Biochemist: The target is a bacterial YCII-related domain-containing protein: MEYMIVFKEPQSDFERRHDDAYWGAWGAYIAALQQSGVSKGGNGLQPPHTATQVRVRNGQRQVQDGPYPDTKEHLGGYFVIDVPSLDQALEWAARAPCASTGSVEVRPVLPPMEAPHA

The starting binder is a nanobody: DVQLVESGGGLVQPGGSLRLSCAASGFTFRRYIMGWFRQAPGKEREFIGAIVGVGGPAFYAISEKGRFTISRDNSKNTLYLQMNSLRPEDTAVYYCAKAIGWFGRPSDRYDYWGQGTLVTVSS

Computed backbone of the complex, before any changes:
């Protein structure tokens, strides 16, 4: 079953992205995921101050730069993994470097849409 | 400018060994995942494996049978591929590549490539 694992990082973790120890911990995690063969893909995201939010209200587009202001943990990256169970997905989530400083959300991916028969 | 220059290719007999090098410049080498690829005549480019920047664990294509080892020396900005027990089907042009970001997946997300070095395995 496919799960998305979503890395939620506090601001302090984004500031550590230039730190060799922190970057090395992420590298080790990524290498383990790739070697195990469970990864279906993923990416890291730039820090929250690079984000732009868009809302449409009463036909008007509202645009705001920066992160949503009432959250202390921000989207920092994600993987999709294919593992036999939620327990295995939680094991992978717990190994992420940000699991101890922030959090990792695990959410089942919607099943594939049934392909039309040729 | 980012530059990647492979070397160490050549003619080798079956069962032999070669060590390829990739000299990197123009970027902060230790921060990036680096990969090795190869392309045999008439085939698509094939992912061999990659190595993370700091800490150095490597990961390999599922089809890799343990004959190849990737390493790096961040003090020399150099990536290595040790190839052992070479077979005629290993004949290809070998490329090193720089990943774009964190998650260097096989065959994608690489933005700079070397010119390649030819390895020929033949008696």

Where is the site?

Structural biologist: It spans the target's helical stretch from Asp20 to Gln35 and neighbouring strands carrying Phe7, Lys40 to Gly44, Tyr78 and Phe79. Numbering is sequential, not an antibody scheme. All structures and outcomes here are computed and would need experimental confirmation.

Biochemist: In CDR2, Phe59 rests against target Ala31 and Gln34. What does Phe59Ile do?

Structural biologist: It gives a poorer predicted binder, with no reliable placement on the target. A branched side chain may cover this helix less well than a flat ring.

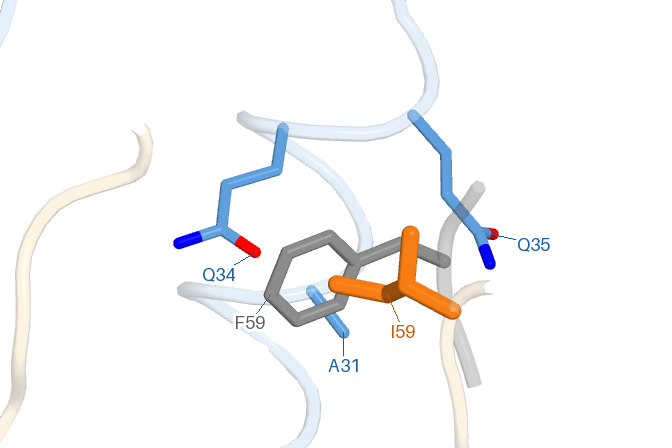
Phe59Ile near target Ala31, Gln34 and Gln35, with the old side chain gray, the new one orange and target residues blue. Dashes in these pictures mark polar contacts in a single prediction; the text counts only contacts that most of the models share.

Biochemist: Binder Val52 lies against target Gly27, while Arg109 in CDR3 grazes target Asn43. How about Val52His with Arg109Thr?

Structural biologist: The pair underperforms in silico, and its position is uncertain. Histidine might crowd the helix, but either change could be responsible.

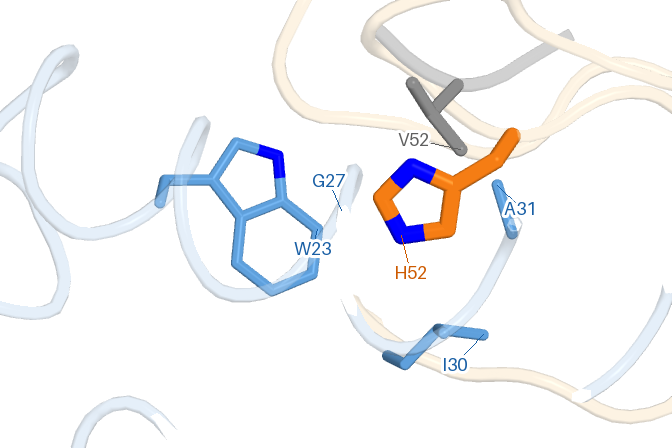
Val52His near target Trp23, Gly27, Ile30 and Ala31.

Biochemist: And Phe103Tyr? That CDR3 ring contacts target Ile30, Gly42 to Gly44 and Phe79.

Structural biologist: This is a poorer predicted binder, lacking a convincing pose. The added hydroxyl may be hard to accommodate where the ring sits.

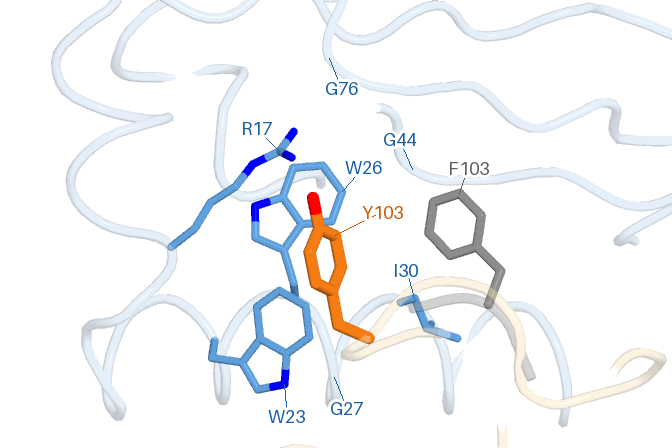
Phe103Tyr laid onto the template's pose, near target Trp23, Trp26, Ile30 and Gly44.

Biochemist: Arg30 in CDR1 forms a salt bridge with target Asp20. What about Arg30Leu?

Structural biologist: It underperforms in silico, with no clear binding mode. Leucine cannot pair with the carboxylate, an interaction that probably helps this template.

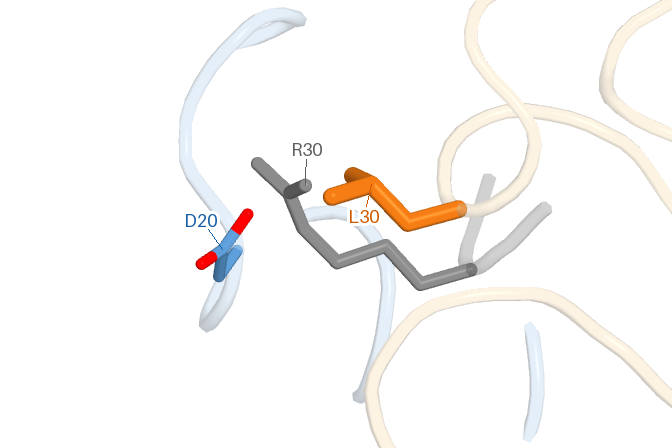
Arg30Leu beside target Asp20.

Biochemist: Val54 in CDR2 also touches target Asp20. How does Val54Ser fare?

Structural biologist: Serine makes a poorer predicted binder that cannot be placed confidently. The smaller side chain presumably offers too little packing surface.

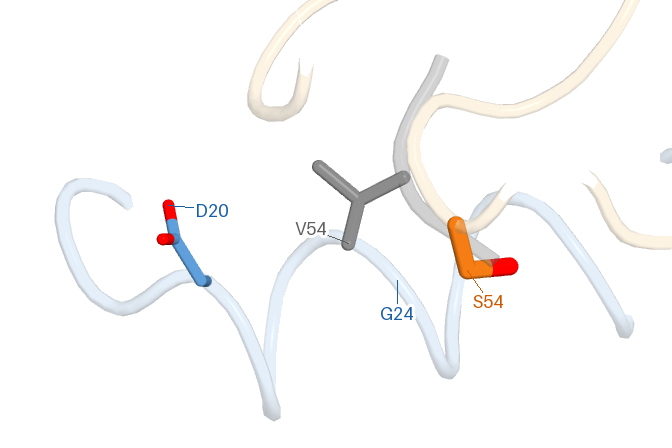
Val54Ser near target Asp20 and Gly24.

Biochemist: What about Val54Tyr at that same spot, with Gly104Leu in CDR3, where glycine skims target Gln34?

Structural biologist: That design outperforms the start in silico and becomes the template. Tyr54 reaches target Trp23 as well as Asp20, while Leu104 lies against target Gln34 and hydrogen-bonds to it through its own backbone. The binder shifts, and its Phe103 loses packing against target Gly42. The added surface probably helps, though neither change can take sole credit.

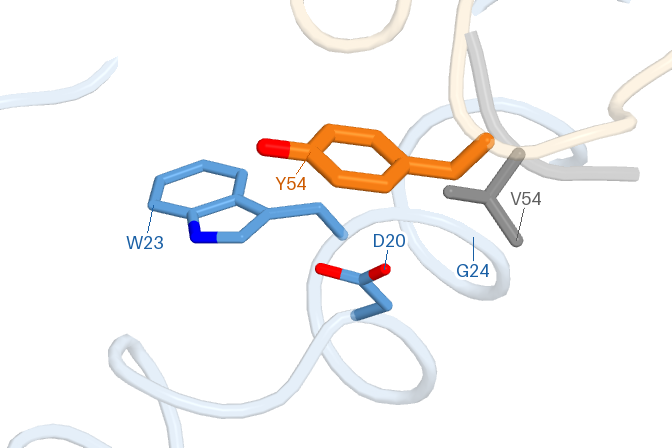
Val54Tyr near target Asp20, Trp23 and Gly24.

Biochemist: Binder Phe59 now covers target Ala31, Gln34 and Gln35, and Trp102 in CDR3 meets target Trp23. What follows from Phe59Glu with Trp102Thr?

Structural biologist: A far poorer predicted binder, with no dependable pose. Replacing both rings with smaller polar groups likely strips away hydrophobic packing.

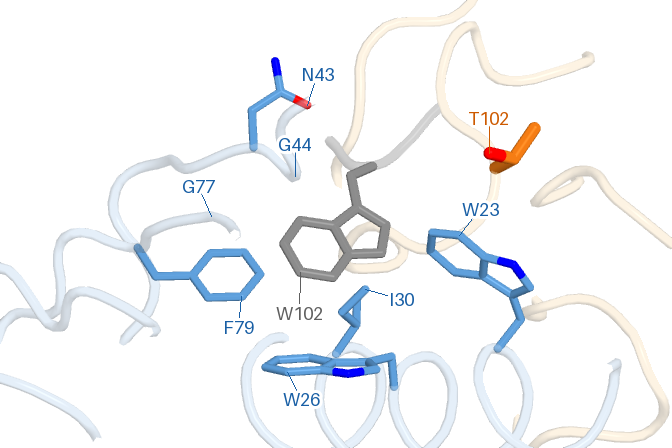
Trp102Thr laid onto the template's pose, near target Trp23, Trp26, Ile30 and Phe79.

Biochemist: Pro57 in CDR2 sits on target Ala28 and Ala31, and binder Phe103 only brushes target Gly42 and Asn43. What about Pro57Asn with Phe103Asp?

Structural biologist: This is a better predicted binder, so both changes enter the template. Asn57 keeps target Ala28, Asp103 meets target Gly41, and the pose shifts. Binder Tyr54 gains a hydrogen bond to target Asp20, the Trp102 backbone gains one to target Gln34, and Arg105 in CDR3 bonds to that glutamine's backbone.

Binder Phe59 loses target Ala31, and Trp102 leaves target Trp23 for a pocket between helix and strands. That reseating may explain the gain, but the changes' separate roles are unknown.

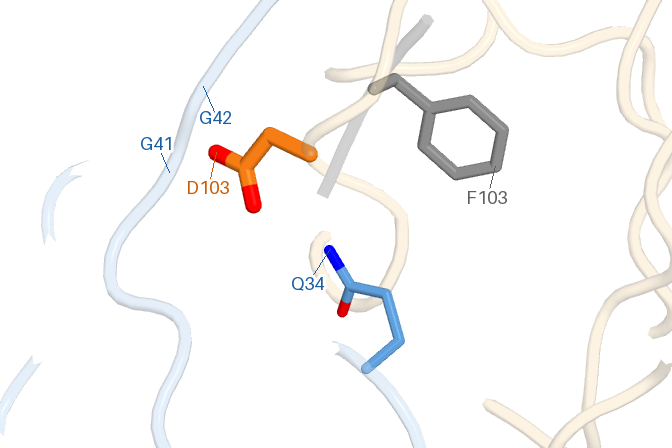
Phe103Asp near target Gln34, Gly41 and Gly42.

Biochemist: And Arg30Asn with Phe59Asn? The arginine still pairs with target Asp20, and the ring contacts target Gln34 and Gln35.

Structural biologist: The design underperforms badly in silico, leaving its placement unresolved. Losing a salt bridge and aromatic packing together is a plausible cause.

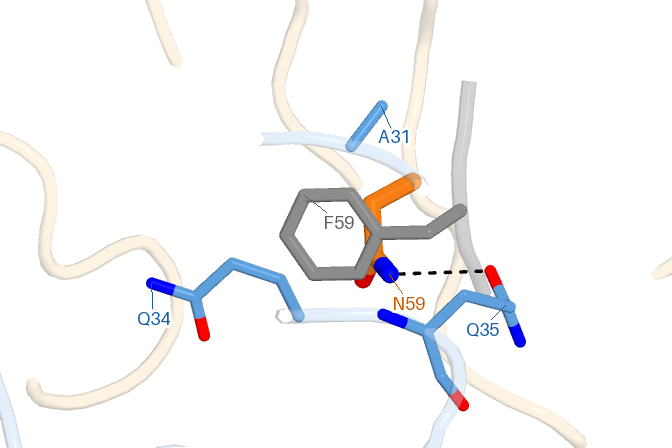
Phe59Asn near target Ala31, Gln34 and Gln35.

Biochemist: Ala58 in CDR2 and Gly101 in CDR3 make glancing contact with target Gln35 and Asn43, respectively. What do Ala58Arg and Gly101His do?

Structural biologist: Together they yield a much poorer predicted binder without a credible pose. Such light contacts explain little, though added bulk or lost loop flexibility could matter.

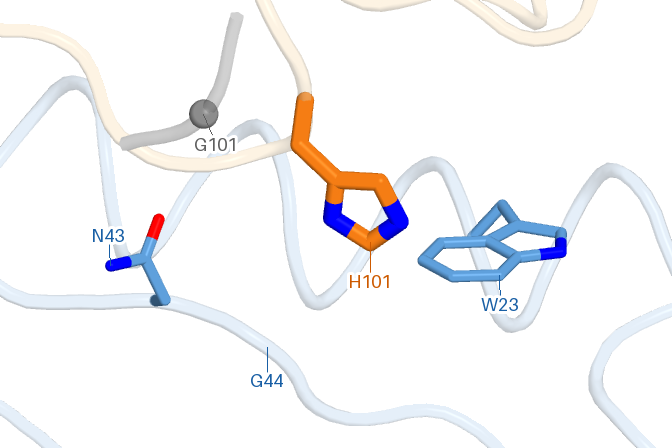
Gly101His near target Trp23, Asn43 and Gly44.

Biochemist: Binder Trp102 occupies the pocket formed by target Phe7, Trp26, Ile30, Gly42 to Gly44 and Phe79, while Phe59 lies on target Gln34 and Gln35. How about Phe59Tyr with Trp102Phe?

Structural biologist: It underperforms the template in silico. Tyr59 contacts target Ala31, Gln34 and Gln35, but Phe102 finds no lasting contact. In a shifted pose, binder Leu104 moves onto target Trp23, Trp26 and Ile30, Asp103 leaves target Gly41, and Arg105 loses its bond to target Gln34. Perhaps the smaller ring at 102 cannot hold the pocket.

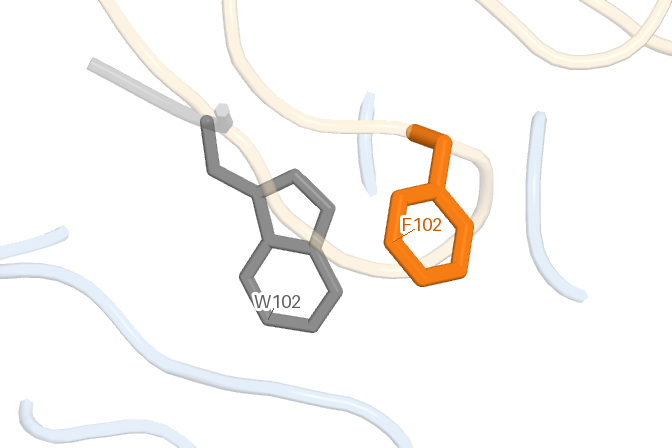
Trp102Phe, with the old binder laid onto the new pose and no target residue close enough to draw.

Biochemist: In the template, Leu104 only grazes target Ile30 and Gln34. What happens with the reversal, Leu104Gly?

Structural biologist: It outperforms in silico and is carried forward. Gly104 hardly contacts target Gln34, but binder Val52 gains packing against target Ile30 and Ala31, and Phe59 regains that alanine. Binder Arg30 and Tyr54 lose their salt bridge and hydrogen bond to target Asp20. Removing a mostly idle side chain may let CDR2 settle against the helix.

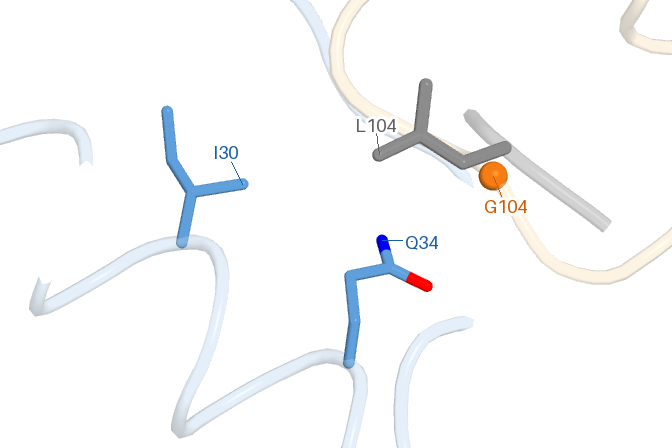
Leu104Gly near target Ile30 and Gln34.

Biochemist: Binder Asn57 touches target Ala28, and Trp102 fills its pocket, its backbone now bonding to target Gln34 and Gly42. What about Asn57Lys with Trp102Val?

Structural biologist: The result is a far poorer predicted binder with no trustworthy placement. Valine is probably too short for the pocket, although lysine may contribute.

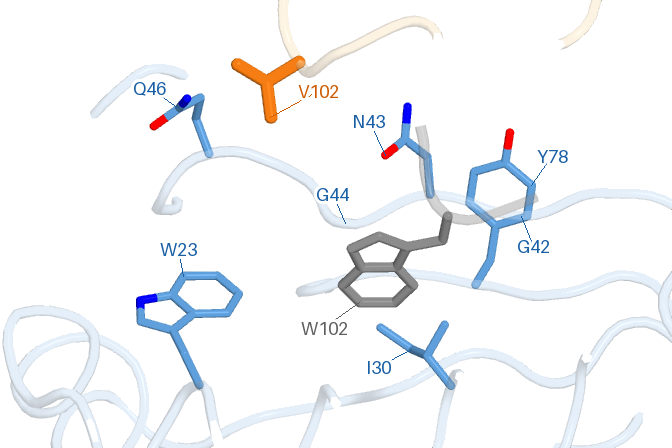
Trp102Val laid onto the template's pose, near target Trp23, Ile30, Asn43 and Tyr78.

Biochemist: And Trp102Leu in that pocket with Arg105Asn? The arginine hydrogen-bonds to the backbone of target Gln34 and Gln35.

Structural biologist: This underperforms by a wide margin in silico. Leu102 retains only target Ile30, Asn43 and Phe79, and Asn105 scarcely reaches target Gln34. An underfilled pocket and missing hydrogen bonds could both be costly.

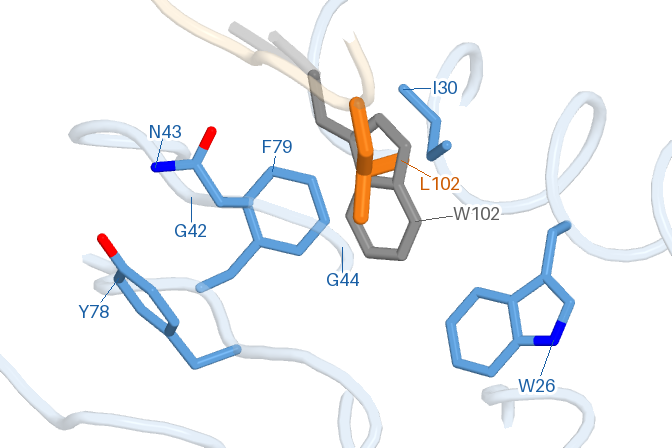
Trp102Leu near target Trp26, Ile30, Asn43 and Phe79.

Biochemist: What about Asn57Leu with Phe59Gln? The asparagine meets target Ala28, and the ring covers target Ala31, Gln34 and Gln35.

Structural biologist: They make a much poorer predicted binder whose pose is uncertain. Losing the ring is a likely cause, given Phe59Ile, but leucine's part cannot be separated.

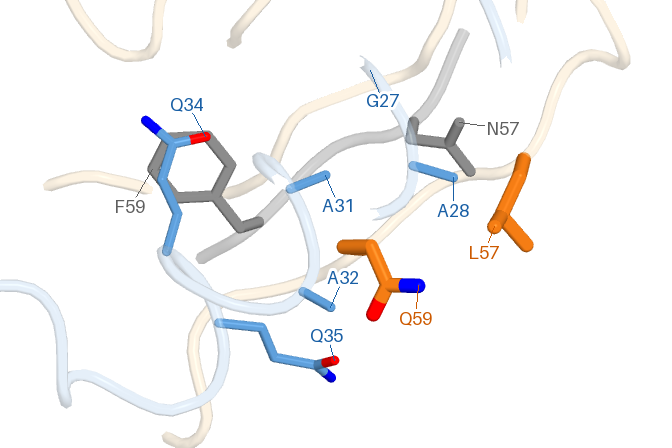
Phe59Gln and Asn57Leu near target Ala28, Ala31, Gln34 and Gln35.

Biochemist: Which design ranks best overall?

Structural biologist: The one carrying Val54Tyr, Pro57Asn and Phe103Asp: DVQLVESGGGLVQPGGSLRLSCAASGFTFRRYIMGWFRQAPGKEREFIGAIVGYGGNAFYAISEKGRFTISRDNSKNTLYLQMNSLRPEDTAVYYCAKAIGWDGRPSDRYDYWGQGTLVTVSS

It is a far better predicted binder than the start, with moderate confidence in its modelled interface.

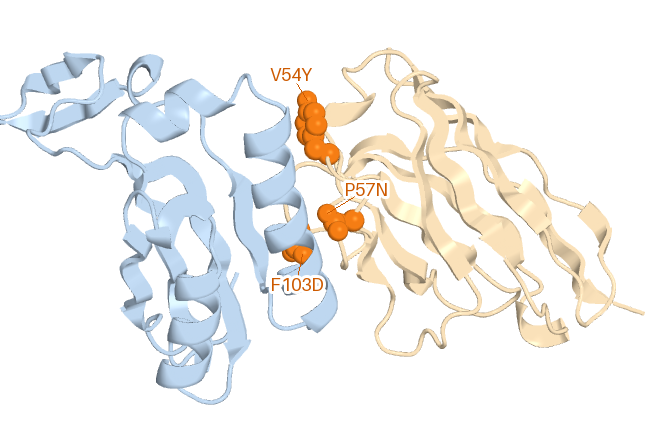
The final complex, with the target pale blue, the binder pale orange and side chains that differ from the start as orange spheres.

Biochemist: So what does this target want from a binder?

Structural biologist: The predictions favor tryptophan at binder position 102, filling the pocket around target Phe7, Trp26, Ile30 and Phe79, and phenylalanine at 59, covering target Ala31, Gln34 and Gln35. Along the helix, the favored binder has a compact Val52, an aromatic Tyr54 and a small polar Asn57. Its Asp103 rests on target Gly41, while Arg105 and the backbone of framework Tyr60 supply hydrogen bonds at the helix's end. Several of these preferences rest on paired changes.

The predictions argue against shrinking binder residue 102, replacing Phe59 or adding bulk at 104 in the final pose. A salt bridge to target Asp20 appears useful in the starting pose, but the best design does without it.